How a three-helix minibinder meets a sigma-70 region 2 domain, one substitution at a time

The target is an RNA polymerase sigma-70 region 2 domain-containing protein from Streptomyces, and the sequence shown may be only one domain of it. Sigma factors help bacterial RNA polymerase recognize promoters. All structures and outcomes here come from computation, not from experiment, and whether any of these designs really binds is unknown.

Target: MKSTDTPARRPGSLDDLLVKVGRGDRDAFGQLYDRITPLLLSRRQVGGATPDEAADQVRAGLVRLWRDAPGYPPGSGAMAWIWHHSHP

Starting binder: SDEVEDILEFMLKILSRLRLRIRRLEREARRRGRRGRRALEELKRKYAAIAEDFKEMVREMEEAARRAGRESERTRRLIEEVKRRIDELQR

Structure prediction before any mutation:
């Protein structure tokens, strides 16, 4: 399957990665994870979590993100969608 | 209110903390010579990767807002401030 059937979509963008995650692409999920985890960890720690609690909460939020990603509307705003759907 | 504004405000908090750590280590590097400079360069490399990820996230949020035809003045100001803080961190 060609991932480039969408001419305006940039390869490797957050939108592109999130669309691929919704299709079950585990490499895309790993790449997304690497890019967003510093922000998500900080979100938990500012909310009072210890480093260990923050890591657990981020993992739980990423499980939810994985489950919800098939419903992501391509091009609709990946960061806002991720922020909403990565909450544990 | 808006998820985008929440993200941008949170990025500002993170960037401020990272810059304070850089400034602290710069002062220590002046006292410690080669060992201090090595520690500073390692920290700068870590923070440069975070800064590049934040740049990409901001670019995506700008593009999404433009496509939606929704660019509040507050969001525009937050984006500009985040970009300034990223540039400061990478100097």
């Amino acid at each position: 399957m060609k991932s480039t059937d969408t001419p305006a979509r940039r390869p490797g963008s957050l939108d592109d990665l999130l669309v691929k995650v919704g299709r079950g692409d585990r490499d895309a999920f790993g790449q997304l994870y690497d890019r967003i985890t510093p922000l998500l960890l900080s979100r938990r720690q500012v909310g009072g979590a210890t480093p260990d609690e923050a890591a657990d909460q981020v993992r739980a939020g990423l499980v939810r993100l994985w489950r919800d990603a098939p419903g992501y509307p391509p091009g609709s705003g990946a960061m806002a969608w991720i922020w909403h759907h990565s909450h544990p | 209110s808006d998820e985008v504004e929440d993200i941008l405000e949170f990025m500002l908090k993170i960037l401020s903390r990272l810059r304070l750590r850089i400034r602290r280590l710069e002062r220590e590097a002046r006292r410690r010579g080669r060992r201090g400079r090595r520690a500073l360069e390692e920290l700068k490399r870590k923070y440069a990767a975070i800064a590049e990820d934040f740049k990409e996230m901001v670019r995506e949020m700008e593009e999404a807002a433009r496509r939606a035809g929704r660019e509040s003045e507050r969001t525009r100001r937050l984006i500009e401030e985040v970009k300034r803080r990223i540039d400061e961190l990478q100097r």

The binder is a bundle of three helices, and the first two form its modelled interface. On helix 1, binder E3 sits against target W83 and hydrogen-bonds to H84. I7 rests on M79 and W83, F10 nestles among L39, S42, R43, V46 and W83, and I14 lies over L39 and S42. On helix 2, D53 lies against R35, E56 forms a salt bridge with R10, and M57 fits between L14, I36 and M79. E60 touches G77, A78 and M79 and hydrogen-bonds to the backbone of A78 and M79, while M61 also meets M79. R67 reaches the loop at G75, where it hydrogen-bonds to the backbone. One awkward spot is R59, which lies close to R10, a residue of the same charge.

Each variant below is compared with the parent, meaning the best design so far by prediction. A variant predicted to do better becomes the new parent; otherwise the parent stays.

Introducing M57F into the binder sharply decreases its predicted affinity for the target. In the parent, M57 on helix 2 fills a greasy spot between target L14, I36 and M79. With F57 the model no longer gives a reliable placement, so new contacts cannot be read. A plausible inference is that a rigid aromatic ring fits this spot less well than methionine's slim, flexible chain. The parent stays.

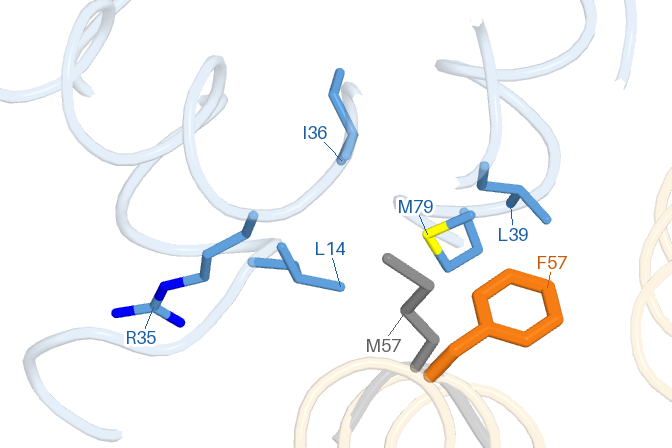
M57F laid onto the earlier design's pose, with the old side chain in gray, the new one in orange and target residues L14, R35, I36, L39 and M79 in blue. Each close-up shows one of several predicted models, with close polar atoms joined by dashes; the text counts only contacts that most of the models share.

Predicted binding to the target is what is examined for the F10H, M11T variant, and the result is a large loss relative to the parent. Both residues sit on helix 1. F10 is surrounded by target L39, S42, R43, V46 and W83, while its neighbor M11 only grazes L39. The variant's placement is too uncertain to show what H10 and T11 touch. Histidine and threonine are both more polar than the residues they replace, which probably suits this largely greasy area poorly, but the two effects cannot be separated. The parent is kept.

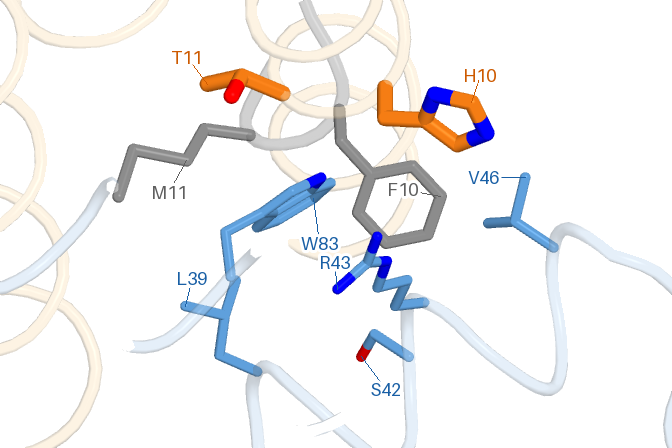
F10H and M11T, shown with target residues L39, S42, R43, V46 and W83.

The predicted binding call for E56G against the target is a loss. E56 on helix 2 holds target R10 through a salt bridge, and G56 touches nothing steadily. Nearby, E60 gives up its contacts with G77 and A78, including the hydrogen bond to the A78 backbone, and leans on L14 instead. The likely reason is simple: glycine has no charged side chain to offer R10. The parent is unchanged.

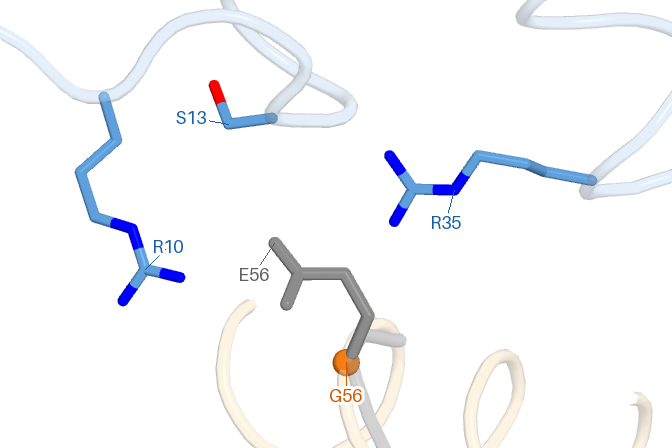
E56G, shown with target residues R10, S13 and R35.

Owing to A64Q and R67S together, the complex is predicted to weaken greatly. Both positions are on helix 2, beside the target's G75 to G77 loop. A64 lightly touches G77, and the longer Q64 sits against S76 and G77 and hydrogen-bonds to the backbone of G75. S67, however, loses the hold that R67 had on G75. Farther away, E3 leaves W83, D53 leaves R35 and M57 leaves L14. Serine is probably too short to do arginine's work here, though the pair does not show which substitution costs more. The parent remains.

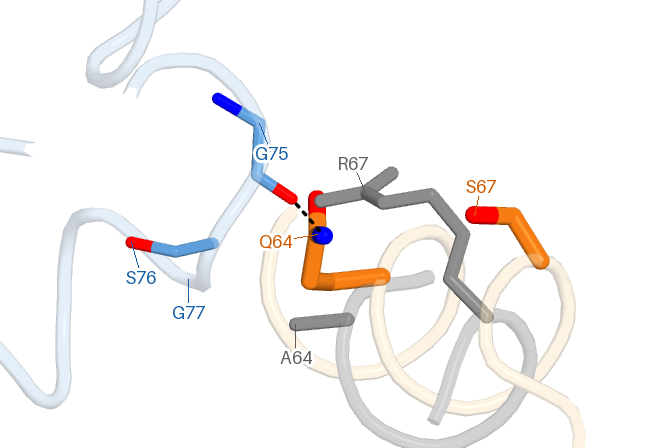
A64Q and R67S, shown with target residues G75, S76 and G77.

As for A64F and Q90E, the binder ends up binding far worse, by prediction. F64 rests on target S76 and G77, a larger contact than A64 makes. Position 90, on helix 3, has no steady target contact before or after. D53 even gains a salt bridge with R35. The contacts therefore do not explain the loss, and the two substitutions are not tested apart. The same parent goes forward.

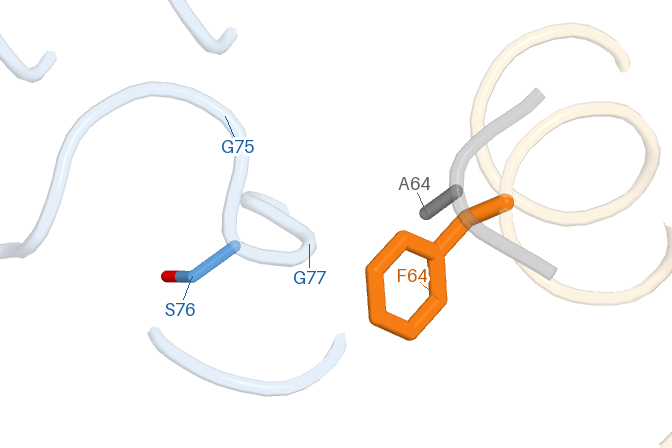
A64F, shown with target residues G75, S76 and G77.

Introducing I14K into the binder strongly decreases its predicted affinity for the target. I14 lies on helix 1, over target L39 and S42. K14 still touches S42 but no longer meets L39. The inference is that a charged lysine is a poor substitute for a greasy side chain beside leucine. The parent holds its place.

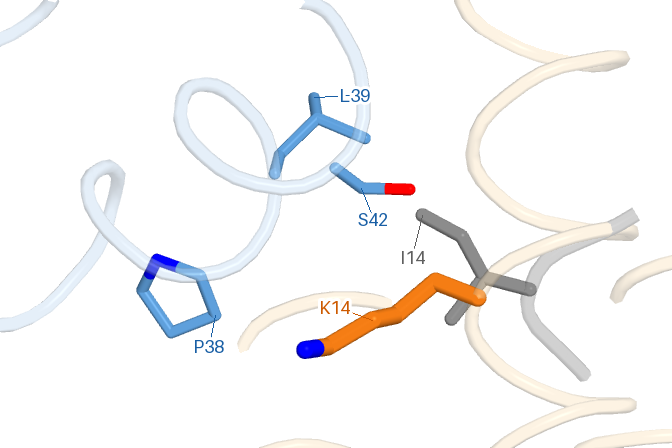
I14K, shown with target residues P38, L39 and S42.

Predicted binding is again the question for the E3H, R67T variant, and the result is a large loss relative to the parent. E3, at the start of helix 1, sits against target W83 and hydrogen-bonds to H84; H3 only brushes A80 and H84. On helix 2, R67 hydrogen-bonds to the backbone of G75, while T67 has no steady contact. Both ends of the interface thus lose a polar anchor, which plausibly accounts for the drop, but the shares are unknown. The parent is retained.

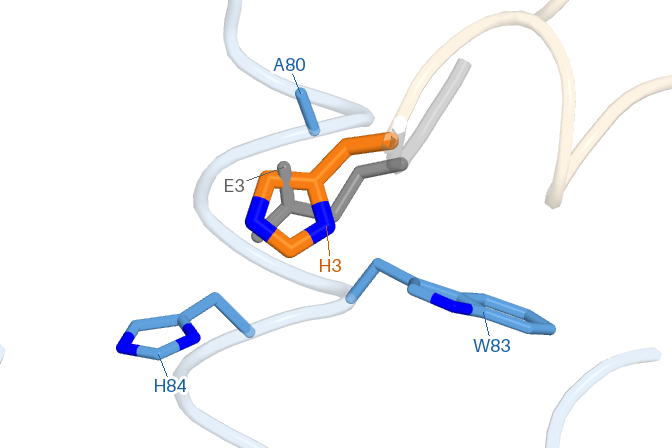
E3H, shown with target residues A80, W83 and H84.

The predicted binding call for I7L with A64P is a large loss. I7 on helix 1 rests against target M79 and W83, and A64 on helix 2 lightly touches G77. No dependable placement emerges for the variant, so its contacts stay unknown. Proline tends to disrupt helices, so P64 is a reasonable suspect, but no variant here tests it without I7L. The parent does not change.

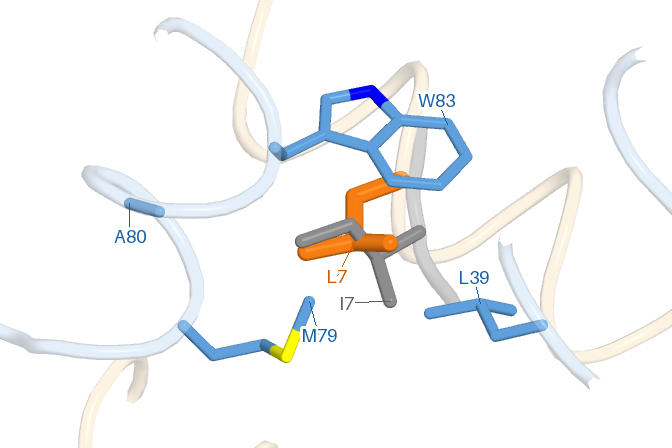
I7L, shown with target residues L39, M79, A80 and W83.

Owing to D53Y, the complex is predicted to weaken greatly. D53 on helix 2 lies against target R35, where opposite charges can attract. The model cannot place Y53 with confidence. Tyrosine is bulkier and lacks aspartate's negative charge, so losing a favorable partner for R35 is a likely part of the cost. The parent stands.

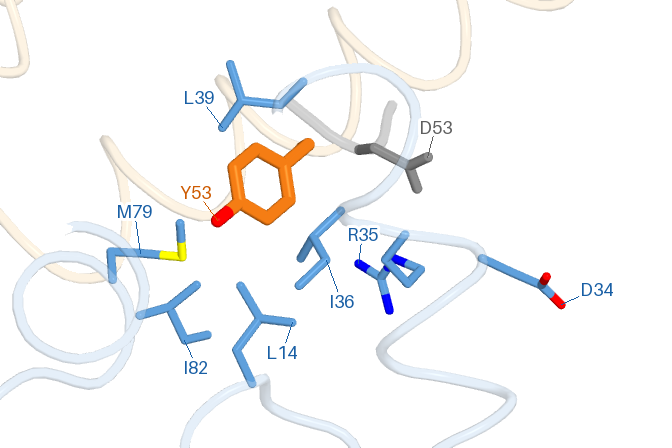
D53Y, shown with target residues L14, D34, R35, I36, L39, M79 and I82.

As for E60D, the binder ends up binding better, by prediction. E60 on helix 2 touches target G77, A78 and M79 and hydrogen-bonds to the backbone of A78 and M79. D60 keeps both hydrogen bonds and now rests on L14 and A78. Around it, E56 adds a hydrogen bond to the backbone of L14, M57 reaches L39 and R59 lies against R10, while I14 gives up L39. It seems that the shorter acid keeps the useful charge and hydrogen bonding while letting its neighbors settle closer. The E60D variant becomes the parent.

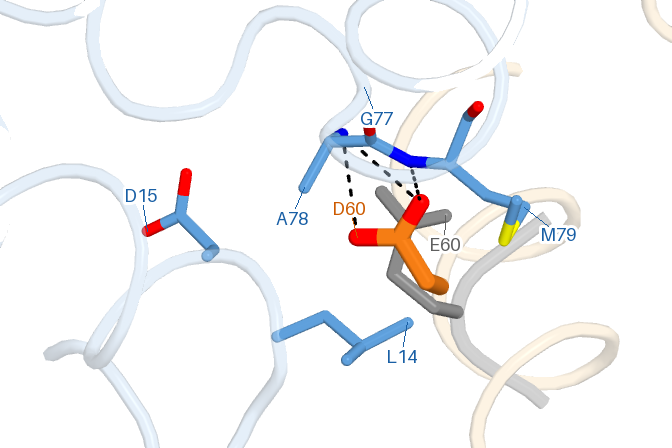
E60D, shown with target residues L14, D15, G77, A78 and M79.

Introducing R59Y and A64S into the binder decreases its predicted affinity for the target. Both are on helix 2. R59 lies against target R10 despite their like charges, and Y59 only skims it. A64 and S64 alike make slight contact with the loop, with S64 no longer near G75. E56 also loses its hydrogen bond to the L14 backbone, which may matter, but the contacts do not say which substitution is responsible. Removing the like charge does not rescue this pair. The parent, with D60, continues.

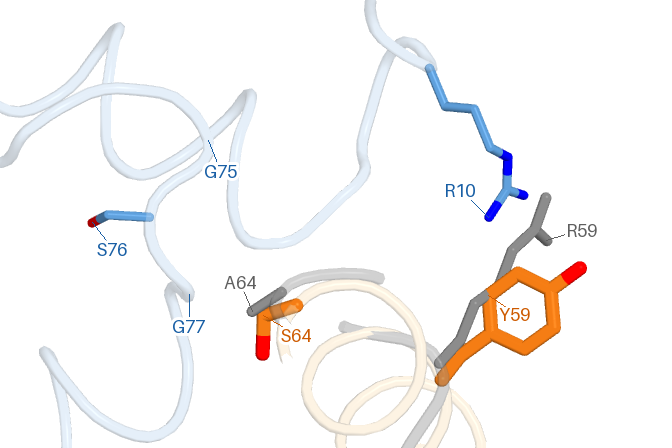
R59Y and A64S, shown with target residues R10, G75, S76 and G77.

Predicted binding to the target is examined for M57F once more, now in the parent carrying D60, and the result is a large loss. M57 here touches target L14, I36, L39 and M79; F57 keeps only M79. The binder also shifts on the target: I7 trades M79 for A80, F10 leaves V46, E56 leaves L14, M11 picks up M79 and D53 picks up L14. As before, the ring probably cannot follow the greasy surface as the flexible methionine does. The parent is untouched.

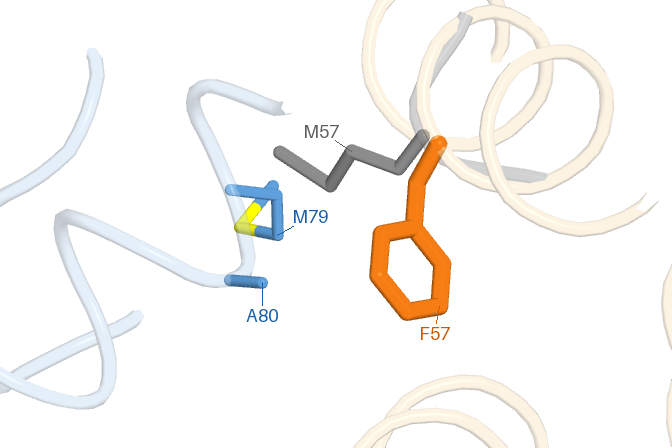
M57F, with the old binder laid onto the new pose, shown with target residues M79 and A80.

The predicted binding call for M11F with M57F against the target is a large loss. M11 on helix 1 has no steady target contact in this parent, whereas M57 on helix 2 spans L14, I36, L39 and M79. Neither new ring can be placed reliably. M57F alone already gives a large predicted loss in this parent, so a second aromatic nearby evidently does not repair it. The parent carries on.

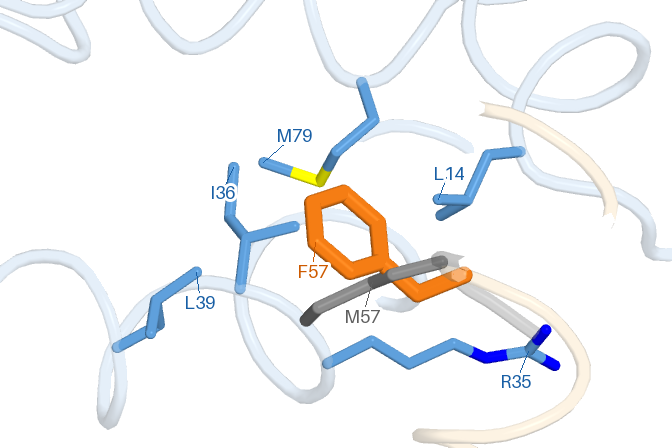
M57F from the paired variant, laid onto the earlier design's pose, shown with target residues L14, R35, I36, L39 and M79.

Owing to R17F, the complex is predicted to weaken greatly. R17 on helix 1 has no steady target contact, while F17 lies against target V46. Greasy meets greasy, and a contact is gained, yet the prediction falls. The contacts do not explain why. The parent persists.

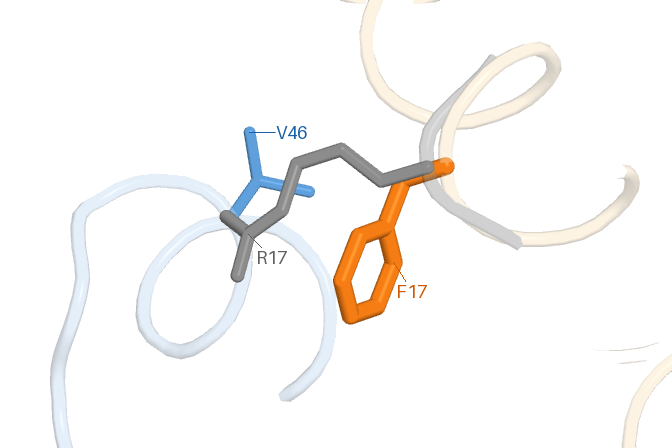
R17F, with the old binder laid onto the new pose, shown with target residue V46.

As for L18Q and E28R, the binder ends up binding better, by prediction. Both positions are on helix 1, and neither touches the target steadily before or after. One substitution replaces a greasy residue with a polar one, and the other reverses a charge. The interface offers no explanation, and the gain belongs to the pair, since neither is tried alone. The variant with D60, Q18 and R28 is now the parent.

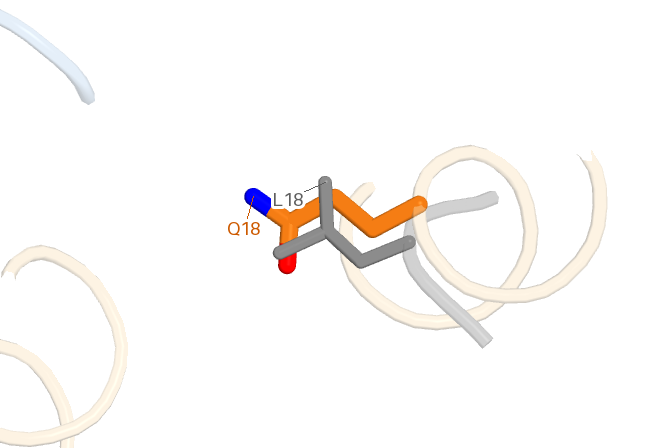
L18Q, with no target residue close enough to be drawn.

Introducing M61L into the binder decreases its predicted affinity for the target. M61 on helix 2 rests against target M79, and L61 does too. The changes are nearby: D60 swaps L14 for M79, and I7 adds A80. Because both residues are greasy and the main contact survives, the contacts give no clear reason, though leucine's shorter reach may be a factor. The parent is not replaced.

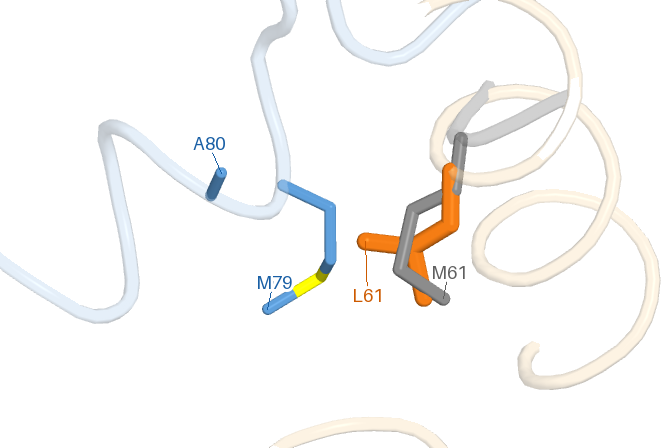
M61L, shown with target residues M79 and A80.

Predicted binding is examined next for the A64D variant, and the result is a large loss relative to the parent. On helix 2, A64 only skims target G75, S76 and G77. D64 sits against G77 and hydrogen-bonds to the backbone of A78. D60 gains a salt bridge with R10 and a contact with S13, and M11 meets L39. In exchange, E56 loses its salt bridge with R10, E3 leaves W83 and D53 leaves R35. The inference is that an extra acid here upsets an arrangement of charges that already works. The parent survives.

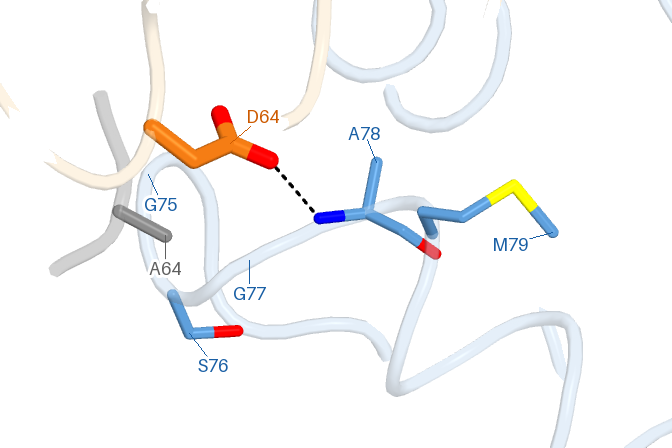
A64D, shown with target residues G75, S76, G77, A78 and M79.

The predicted binding call for M11F against the target is a loss. M11 on helix 1 makes no steady contact, and F11 comes to rest on target L39. E56 gains S13 and I7 gains A80, but F54 leaves L39, and E3 loses both its hydrogen bond to H84 and its contact there. Perhaps the bulky ring takes room at L39 at the expense of its neighbors. The parent remains in place.

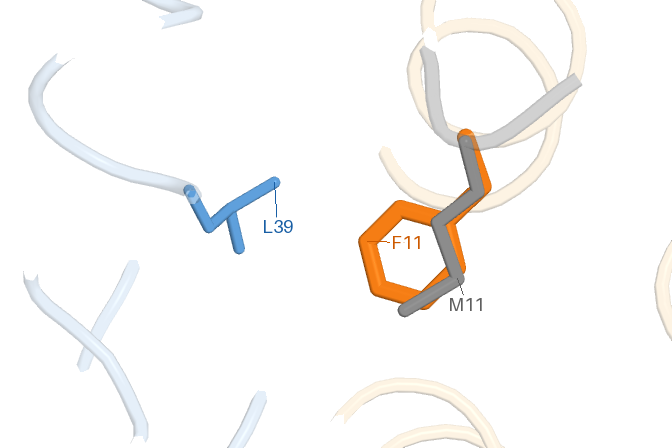
M11F, shown with target residue L39.

Owing to M57V, the complex is predicted to weaken greatly. M57 on helix 2 touches target L14, I36, L39 and M79, and V57 leaves the model without a trustworthy placement. Valine is greasy too, so greasiness alone does not seem to be enough; its short side chain probably cannot span the same group of residues. The parent is kept.

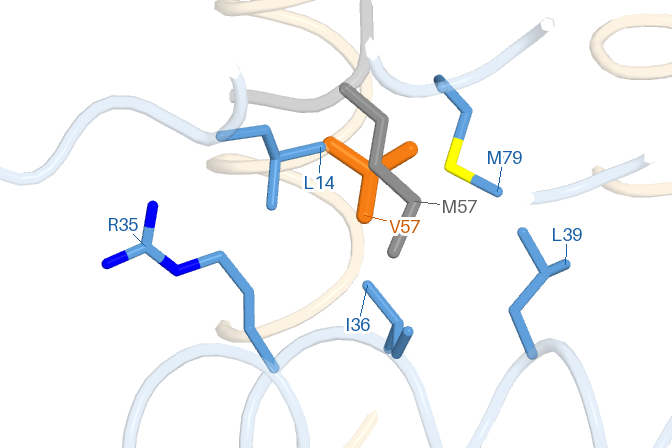
M57V, shown with target residues L14, R35, I36, L39 and M79.

The best design overall is therefore the parent carrying E60D, L18Q and E28R, and it is predicted to bind far better than the starting binder.

Final binder: SDEVEDILEFMLKILSRQRLRIRRLERRARRRGRRGRRALEELKRKYAAIAEDFKEMVRDMEEAARRAGRESERTRRLIEEVKRRIDELQR

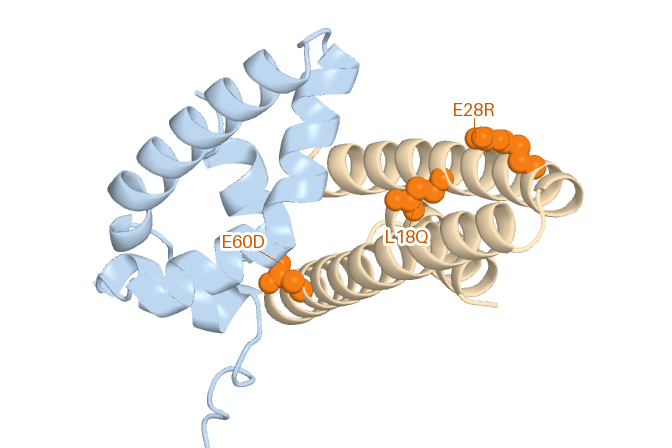
The whole final complex, with the target in pale blue, the binder in pale orange and the side chains that differ from the start as orange spheres.

What does this target want from a binder? The predictions favor a greasy center edged with acids. Position 57 carries much of that center and favors methionine, which reaches target L14, I36, L39 and M79; both phenylalanine and valine do much worse there. Position 14 favors a greasy side chain over lysine, and position 61 favors methionine over leucine. F10 and I7 look well matched to their greasy surroundings, but their substitutions are tried only alongside others, so that lesson is tentative.

Around the center, the target's basic residues favor acids. E56 pairs with R10, and losing it costs predicted affinity. D53 suits R35 better than tyrosine does. At position 60, aspartate is favored over glutamate, holding the backbone of A78 and M79. E3 beside W83 and H84, and R67 at the G75 backbone, appear to be useful polar anchors, though neither is tested alone.

Near the G75 to G77 loop, position 64 favors small, uncharged alanine. Aspartate alone does much worse, and glutamine, phenylalanine, proline and serine all appear in losing pairs. The things to avoid are a charge in the greasy center, bulk where methionine fits, and added contacts pursued for their own sake: F11, F17 and D64 each gain a contact while the predicted binding falls. Finally, the paired gain from Q18 and R28 shows that positions away from the interface can matter, even when the contacts cannot say why.